# Reshaping a two-helix minibinder against a Spirosoma response regulator

The binder covered a patch of short strands and neighbouring loops on a response regulator receiver protein from Spirosoma. This surface offered leucine and tyrosine side chains, with exposed backbone groups available for hydrogen bonding.

Target sequence: MRTQLNLTLPIQIPGYRHIQDAQSIRRLQGSGNYTLIYLRELDKPLLVSKSLIYFAEQLPDFIRVSKSSLINPTDIVKVIRWDARKMEIELSDGTTLPVARRRSAELLAVLQKQEDRRSLPQRGPAWTIQLAPSQLIRPYK

Starting binder, 64 residues: MSKRKKEALEHLEIMIESYKIRIRLFIKYTGGSPSPEEIIELLEEMAEDLKDDIKYYEELLKKQ

Predicted structure:
């Protein structure tokens, strides 16, 4: 089977044309017709008048952990399972977000691809997994 | 302060901060010497966003 290269276009953020690197984004939070975009090097999000779907279509490598949260999986530093129905992620900035129950298996599958040689728990009692930190940070000040 | 009024104020503060970030990036990428065309384009983009921001508050007013 031949390996095909996936071509990734720069992210299109209306009003911020000079931000084109998708990997500068930590996460996106939908809020009605607006999206908050949290960048790696800024402590304040960008507020953009496009819905989350507009950006999700451009970010196939990002994972949806709830209907309103689209996460760069490289920003996840910890996954916490409290019980059979409750899972959370912790991000590099210390933010903790719940993972919808129907999305937790997909999240773990994506993280399994990134955690070379490491098996992530799927079931069982409560657990906590510390993940490798992000490799690159680009300033936007 | 009511929950809805607090949310509207928070949205305004985030919006203002985002415009300040946009201006900061514009200055950086034009090297502090933007052309008149570049300034007009920035203003046009900000005006489009302001139209959406006005729509947000118009919808908030209808829900009273």
């Amino acid at each position: 089977m031949r390996t095909q290269l996936n071509l990734t276009l720069p992210i299109q953020i209306p009003g911020y044309r000079h931000i084109q690197d998708a990997q500068s984004i930590r996460r996106l939070q939908g809020s009605g017709n607006y999206t908050l975009i949290y960048l790696r090097e800024l402590d304040k999000p960008l507020l953009v008048s496009k819905s989350l779907i507009y950006f999700a279509e451009q970010l196939p490598d990002f994972i949806r952990v709830s209907k309103s949260s689209l996460i760069n999986p490289t920003d996840i530093v910890k996954v916490i399972r409290w019980d059979a129905r409750k899972m959370e992620i912790e991000l590099s900035d210390g933010t903790t977000l719940p993972v919808a129950r129907r999305r937790s298996a997909e999240l773990l599958a994506v993280l399994q691809k990134q955690e070379d040689r490491r098996s992530l728990p799927q079931r069982g009692p409560a657990w906590t997994i510390q993940l490798a930190p992000s490799q690159l940070i680009r300033p936007y000040k | 302060m009511s929950k809805r009024k607090k949310e509207a104020l928070e949205h305004l503060e985030i919006m203002i901060e985002s415009y300040k970030i946009r201006i900061r990036l514009f200055i950086k990428y034009t090297g502090g010497s933007p052309s008149p065309e570049e300034i007009i384009e920035l203003l046009e983009e900000m005006a489009e966003d302001l139209k959406d921001d006005i729509k947000y508050y118009e919808e908030l007013l209808k829900k009273q």

Nothing was tested at the bench, so all structures and effects on binding are a model's predictions. Each candidate was built from, and compared with, the best design so far, called the reference. Mutations always refer to the binder.

## 1. H11W, E17H, R22Y

This candidate was predicted to impair binding severely, and the model could not place it reliably. In the reference, H11 lay against target Y34 and L47, E17 against target K44, and R22 hydrogen-bonded to the backbone of target G15. Tyrosine may have been unable to reproduce that bond.

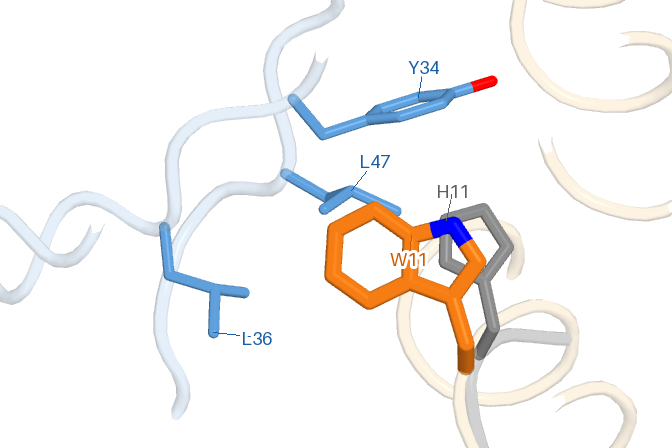
H11W near target Y34, L36 and L47, overlaid on the reference pose, with the old side chain gray, the new one orange and target residues blue. Only one of the repeated predictions is pictured each time, with dashes for its possible hydrogen bonds; the text follows the consensus of the predictions, so the two can differ.

## 2. I14R, R22Q, Y29A

By the model, these mutations made binding far less likely. No dependable placement emerged. I14R put a charge where isoleucine had met target L47, R22Q shortened the side chain reaching target G15, and Y29A removed a ring beside target H18.

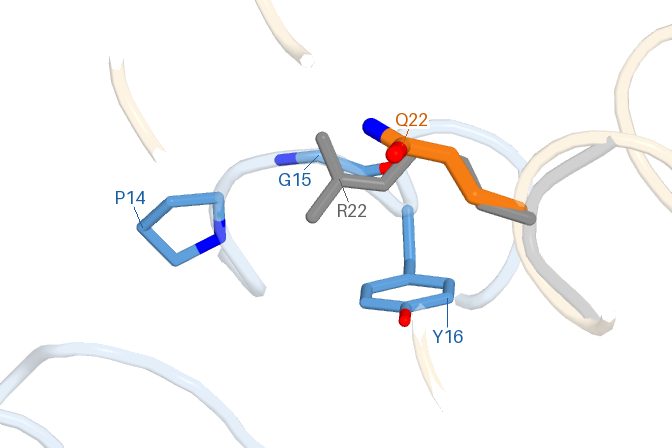
R22Q near target P14, G15 and Y16, overlaid on the reference pose.

## 3. H11F, Y29A, Y56D

Together these were predicted to improve binding, and the candidate became the reference. F11 kept histidine's contacts with target Y34 and L47, plausibly suiting these greasy neighbours better. A29 still touched target H18. D56 stayed against target Y34 and hydrogen-bonded to target S49, as D53 now did, while binder D52 lost its hold on both. No single mutation could be credited.

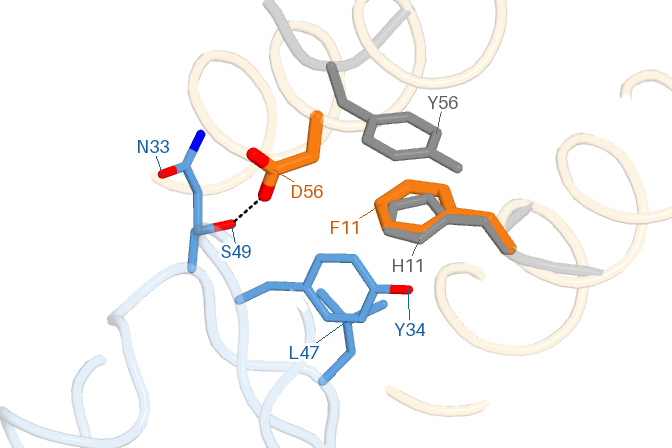
H11F and Y56D beside target N33, Y34, L47 and S49.

## 4. I14V, D49I, E59T

The model rated this candidate less likely to bind and left its position uncertain. Valine may have been too short to fill the space I14 occupied against target L36 and L47. D49 and E59 had only grazed the target.

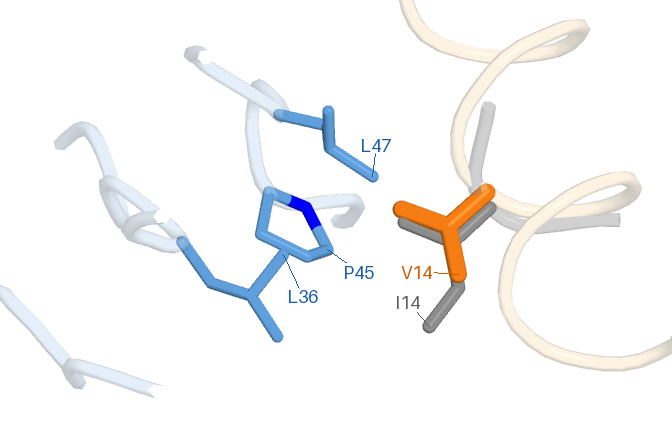
I14V near target L36, P45 and L47.

## 5. K5E, E45D, D53H

This set was predicted to improve binding and was carried forward. H53 preserved the hydrogen bond to target S49 and added a ring against target L47, perhaps offsetting the salt bridge to target R17 lost with E45D. Binder M15 replaced I14 in touching target L47, and position 5 stayed outside the interface.

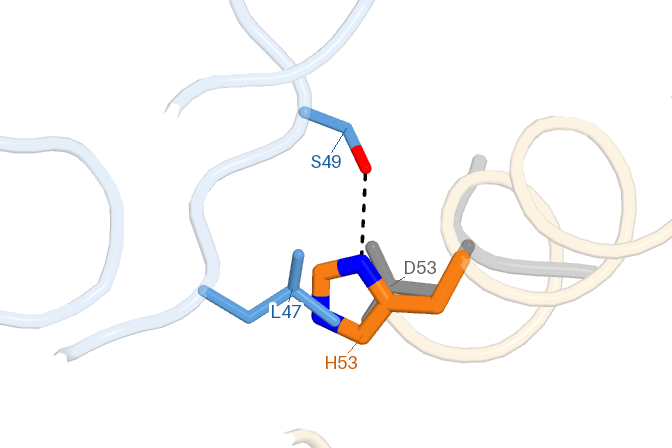
D53H beside target L47 and S49.

## 6. S18D, R22N, H53M

A large impairment of binding was predicted, with no trustworthy arrangement of the complex. Each mutation replaced a hydrogen-bonding residue. S18 had bonded to target Y16 and the backbone of target L47, in a snug site probably ill-suited to a charge. Asparagine lacked the reach of R22, and methionine was a poor partner for target S49.

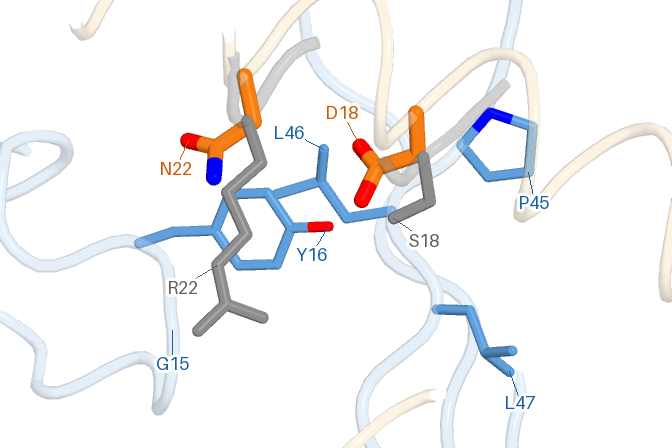
S18D and R22N near target G15, Y16, L46 and L47, overlaid on the reference pose.

## 7. F11Y, S18P, R22Y

Binding again became much less likely, by the model, which settled on no clear placement. Proline removed the hydroxyl of S18 and may have distorted the first helix. The tyrosines added a polar group beside target L47 and replaced the arginine bonded to target G15.

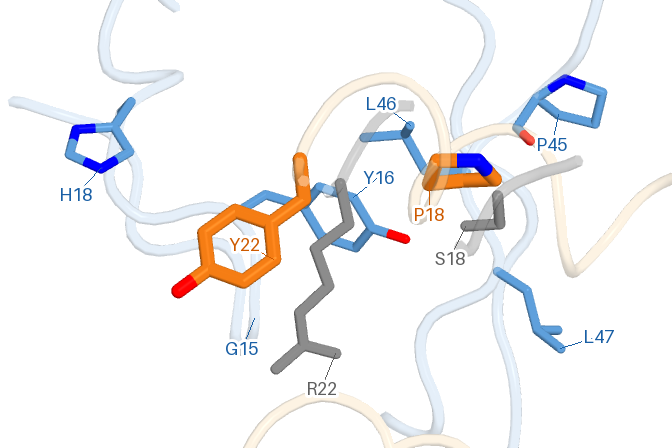
S18P and R22Y near target G15, Y16, L46 and L47, overlaid on the reference pose.

## 8. L25K, A29S, K63R

These mutations were predicted to impair binding. The binder adopted a different pose, with K25 forming a salt bridge to target E41 and R63 resting against target Y34 and L47. The earlier contacts of L25 with target I19 and A29 with target H18 disappeared, so a new salt bridge was no guarantee of progress.

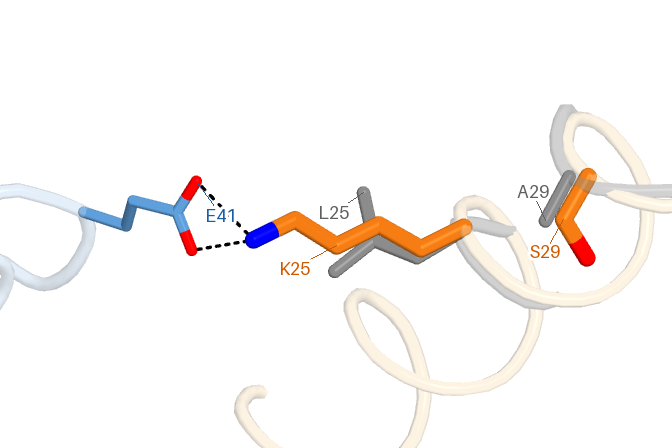
L25K and A29S with target E41, the old binder overlaid on the new pose.

## 9. Y19N, I40A, M46F

The candidate was far less likely to bind, by the model. The contacts did not explain this: Y19 had only brushed target Y16, and none of the new residues steadily touched the target. Packing between the binder's own helices may have suffered.

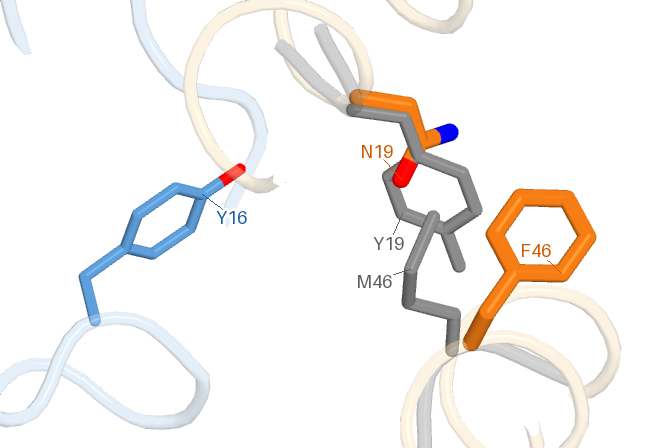
Y19N and M46F, with target Y16.

## 10. E17D, H53T, D56N

The prediction was for sharply impaired binding. The complex could not be modelled with confidence. H53T and D56N altered both hydrogen-bond partners of target S49, removing a ring and a charge, while E17D shortened the side chain near target K44.

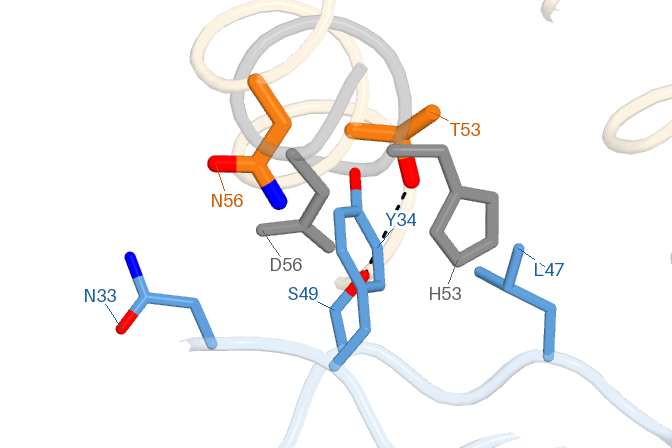
D56N and H53T near target N33, Y34, L47 and S49.

## 11. F11L, I14L, K63E

Conservative as the leucines looked, this set was predicted to impair binding greatly. Its placement was unresolved. F11 had presented a flat ring to target Y34 and L47, and I14 a branched side chain to target L36, so shape may have mattered alongside hydrophobicity. K63 had made no lasting contact.

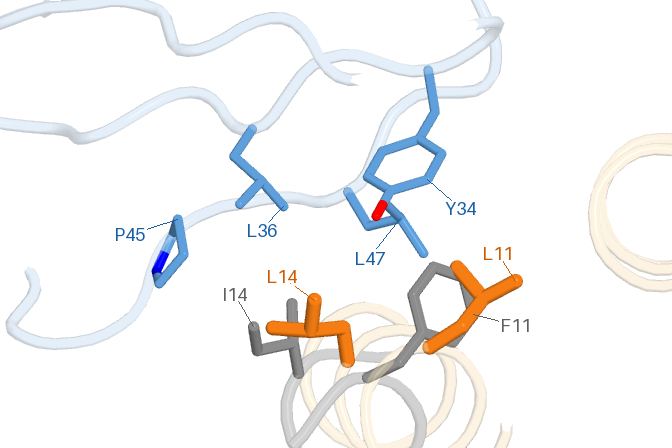
I14L and F11L near target Y34, L36, P45 and L47.

## 12. I14V, R22Q, D49I

The model judged binding much less likely and offered no reliable pose. I14V and D49I had appeared in candidate 4, and adding the shorter glutamine at position 22 presumably also endangered the bond to target G15.

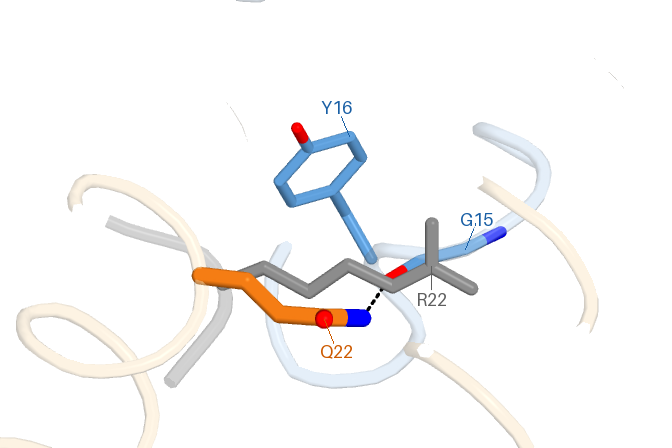
R22Q near target G15 and Y16.

## 13. I14R, I27L, H53P

Here the model predicted heavily impaired binding. R14 still touched target L36, but brought a charge to a nonpolar spot. P53, a likely helix breaker, met target Y34 instead of L47 and S49. Binder D56 switched its hydrogen bond from target S49 to Y34, and M15 lost target L47. Position 27 remained out of contact.

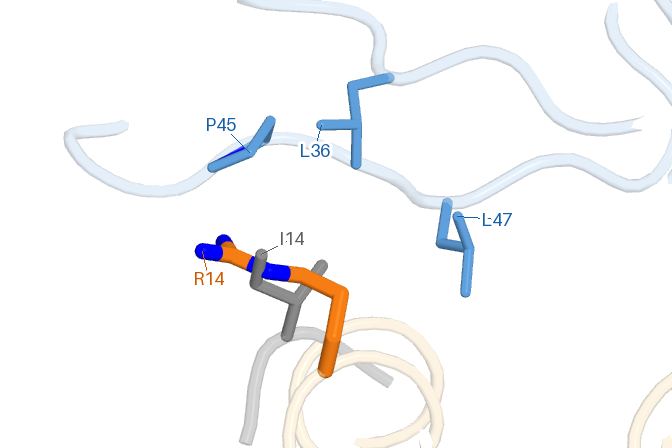
I14R beside target L36, P45 and L47.

## 14. I14W, S18Q, E59H

With these mutations, binding was far less likely by the model. No convincing placement was found. Larger side chains at 14 and 18 may have crowded target L36, L46 and L47, and E59H replaced a residue then hydrogen-bonded to target N33.

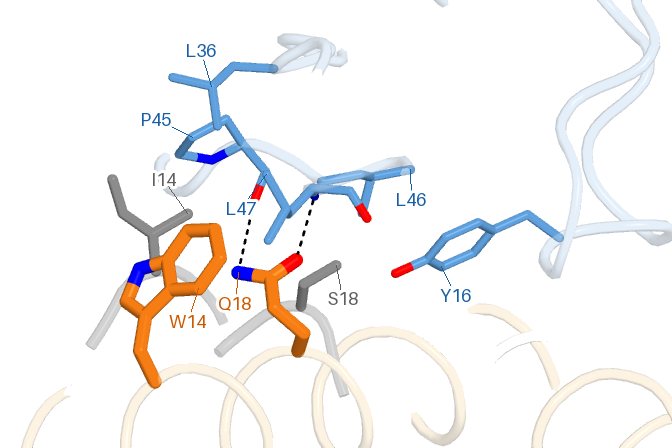
S18Q and I14W near target Y16, L36, L46 and L47.

## 15. Y19M, S33K, K63R

This combination was predicted to improve binding and became the reference. R63 hydrogen-bonded to target S31, which lysine had not, and binder H53 gained contact with target V48. M19 only skimmed target Y16, as tyrosine had, and K33 in the binder's loop made no steady contact. Arginine's reach was a plausible contributor, although K63R had also been part of candidate 8.

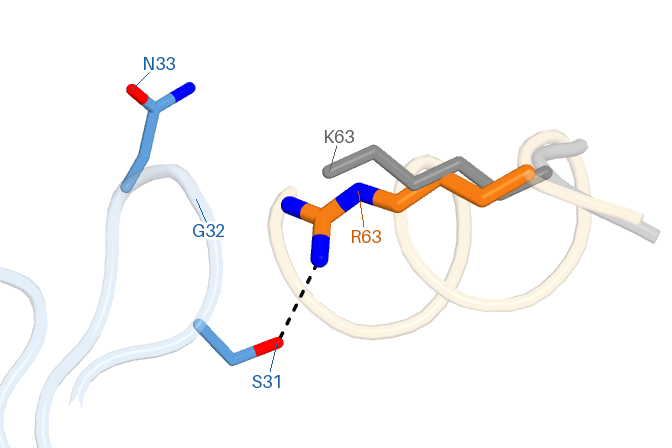
K63R beside target S31, G32 and N33.

## 16. F11Y, I14A, A29D

The modelled result was a major impairment of binding. Y11 retained contact with target Y34 and L47, and D29 even added a hydrogen bond to target H18. However, A14 scarcely reached target L36, and binder S18 lost a hydrogen bond to target Y16, suggesting a looser centre.

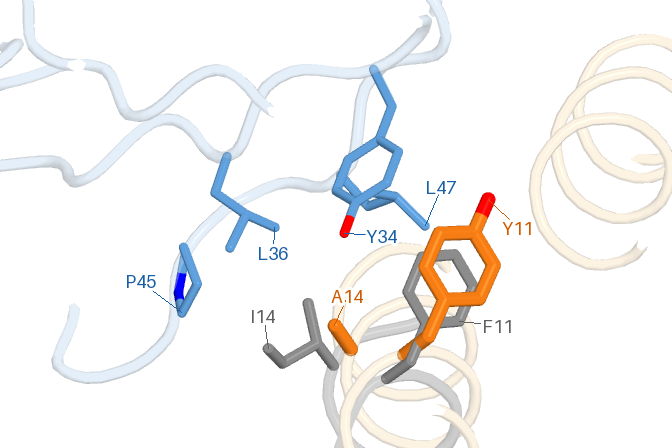
F11Y and I14A beside target Y34, L36, P45 and L47.

## 17. E17L, A29R, D49V

By the model, this candidate was much less likely to bind, and its pose was indeterminate. Arginine may have fitted poorly where A29 met target H18, next to positively charged target R17. E17 and D49 had made only glancing contacts, leaving the cause unclear.

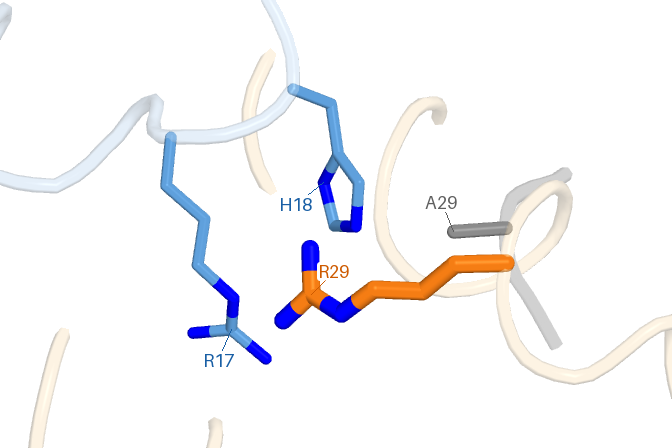
A29R near target R17 and H18, overlaid on the reference pose.

## 18. F11L, M15L, L60F

These hydrophobic swaps were predicted to impair binding badly, leaving no credible placement. F11 and M15 had both covered target L47, which leucines may have fitted less well. L60F added bulk at the fringe near target Y34.

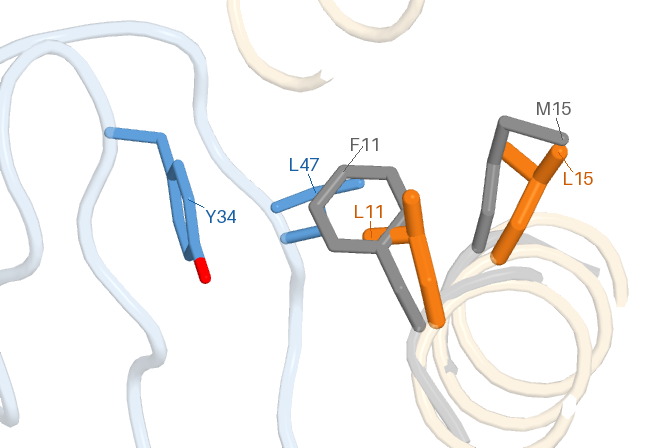
F11L and M15L near target Y34 and L47, overlaid on the reference pose.

## 19. E17R, L60F, R63I

The model found this candidate far less likely to bind. The binder shifted pose, bringing R17 against target L42, I63 against target Y34 and F60 just within reach of target L47. Isoleucine could not supply arginine's hydrogen bond to target S31.

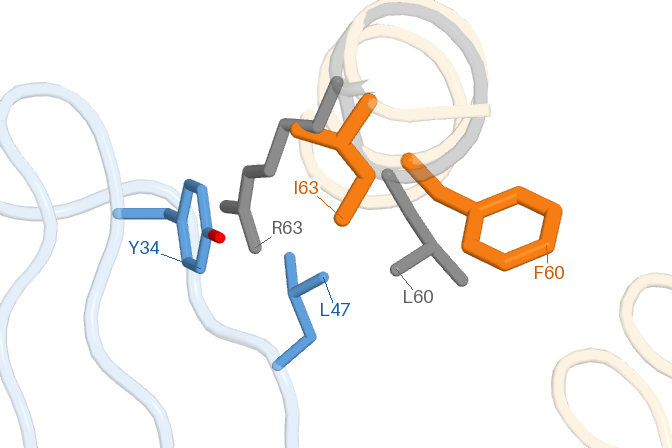
R63I and L60F near target Y34 and L47, the old binder overlaid on the new pose.

## The best design

Candidate 15 was the best overall, carrying K5E, H11F, Y19M, Y29A, S33K, E45D, D53H, Y56D and K63R. It was predicted to bind far better than the starting design, with a confidently modelled interface.

Final sequence: MSKREKEALEFLEIMIESMKIRIRLFIKATGGKPSPEEIIELLEDMAEDLKDHIKDYEELLKRQ

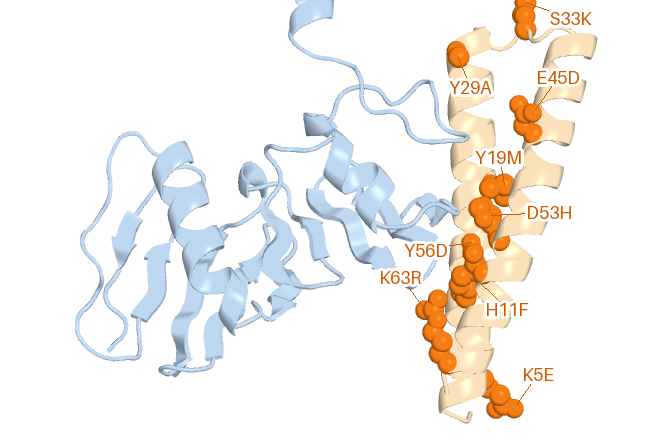
The final complex, with the target pale blue, the binder pale orange and side chains that differ from the start as orange spheres.

## What this target wants

Mutations always came in groups, so preferences at individual positions remain inferences. Along the first helix, the predictions favored a nonpolar face: F11 against target Y34 and L47, I14 against L36, M15 against L47, I21 against L42 and L46, and L25 against I19. Within that face, they favored a small hydroxyl at S18 and a long arginine at R22, bonding to the backbone of target L47 and G15 respectively. Alanine sufficed at 29, beside target H18.

On the second helix, they favored polar residues that also lay against the surface: H53 over target L47 and V48, and D56 against Y34, both bonded to target S49, with R63 reaching target S31.

The predictions argued against replacing I14, S18 or R22, since every candidate that did so fell behind. They also disfavored sets that put proline in a helix, charge on the nonpolar face, or leucine or tyrosine in place of F11, and they urged caution with residues that may hold the two helices together.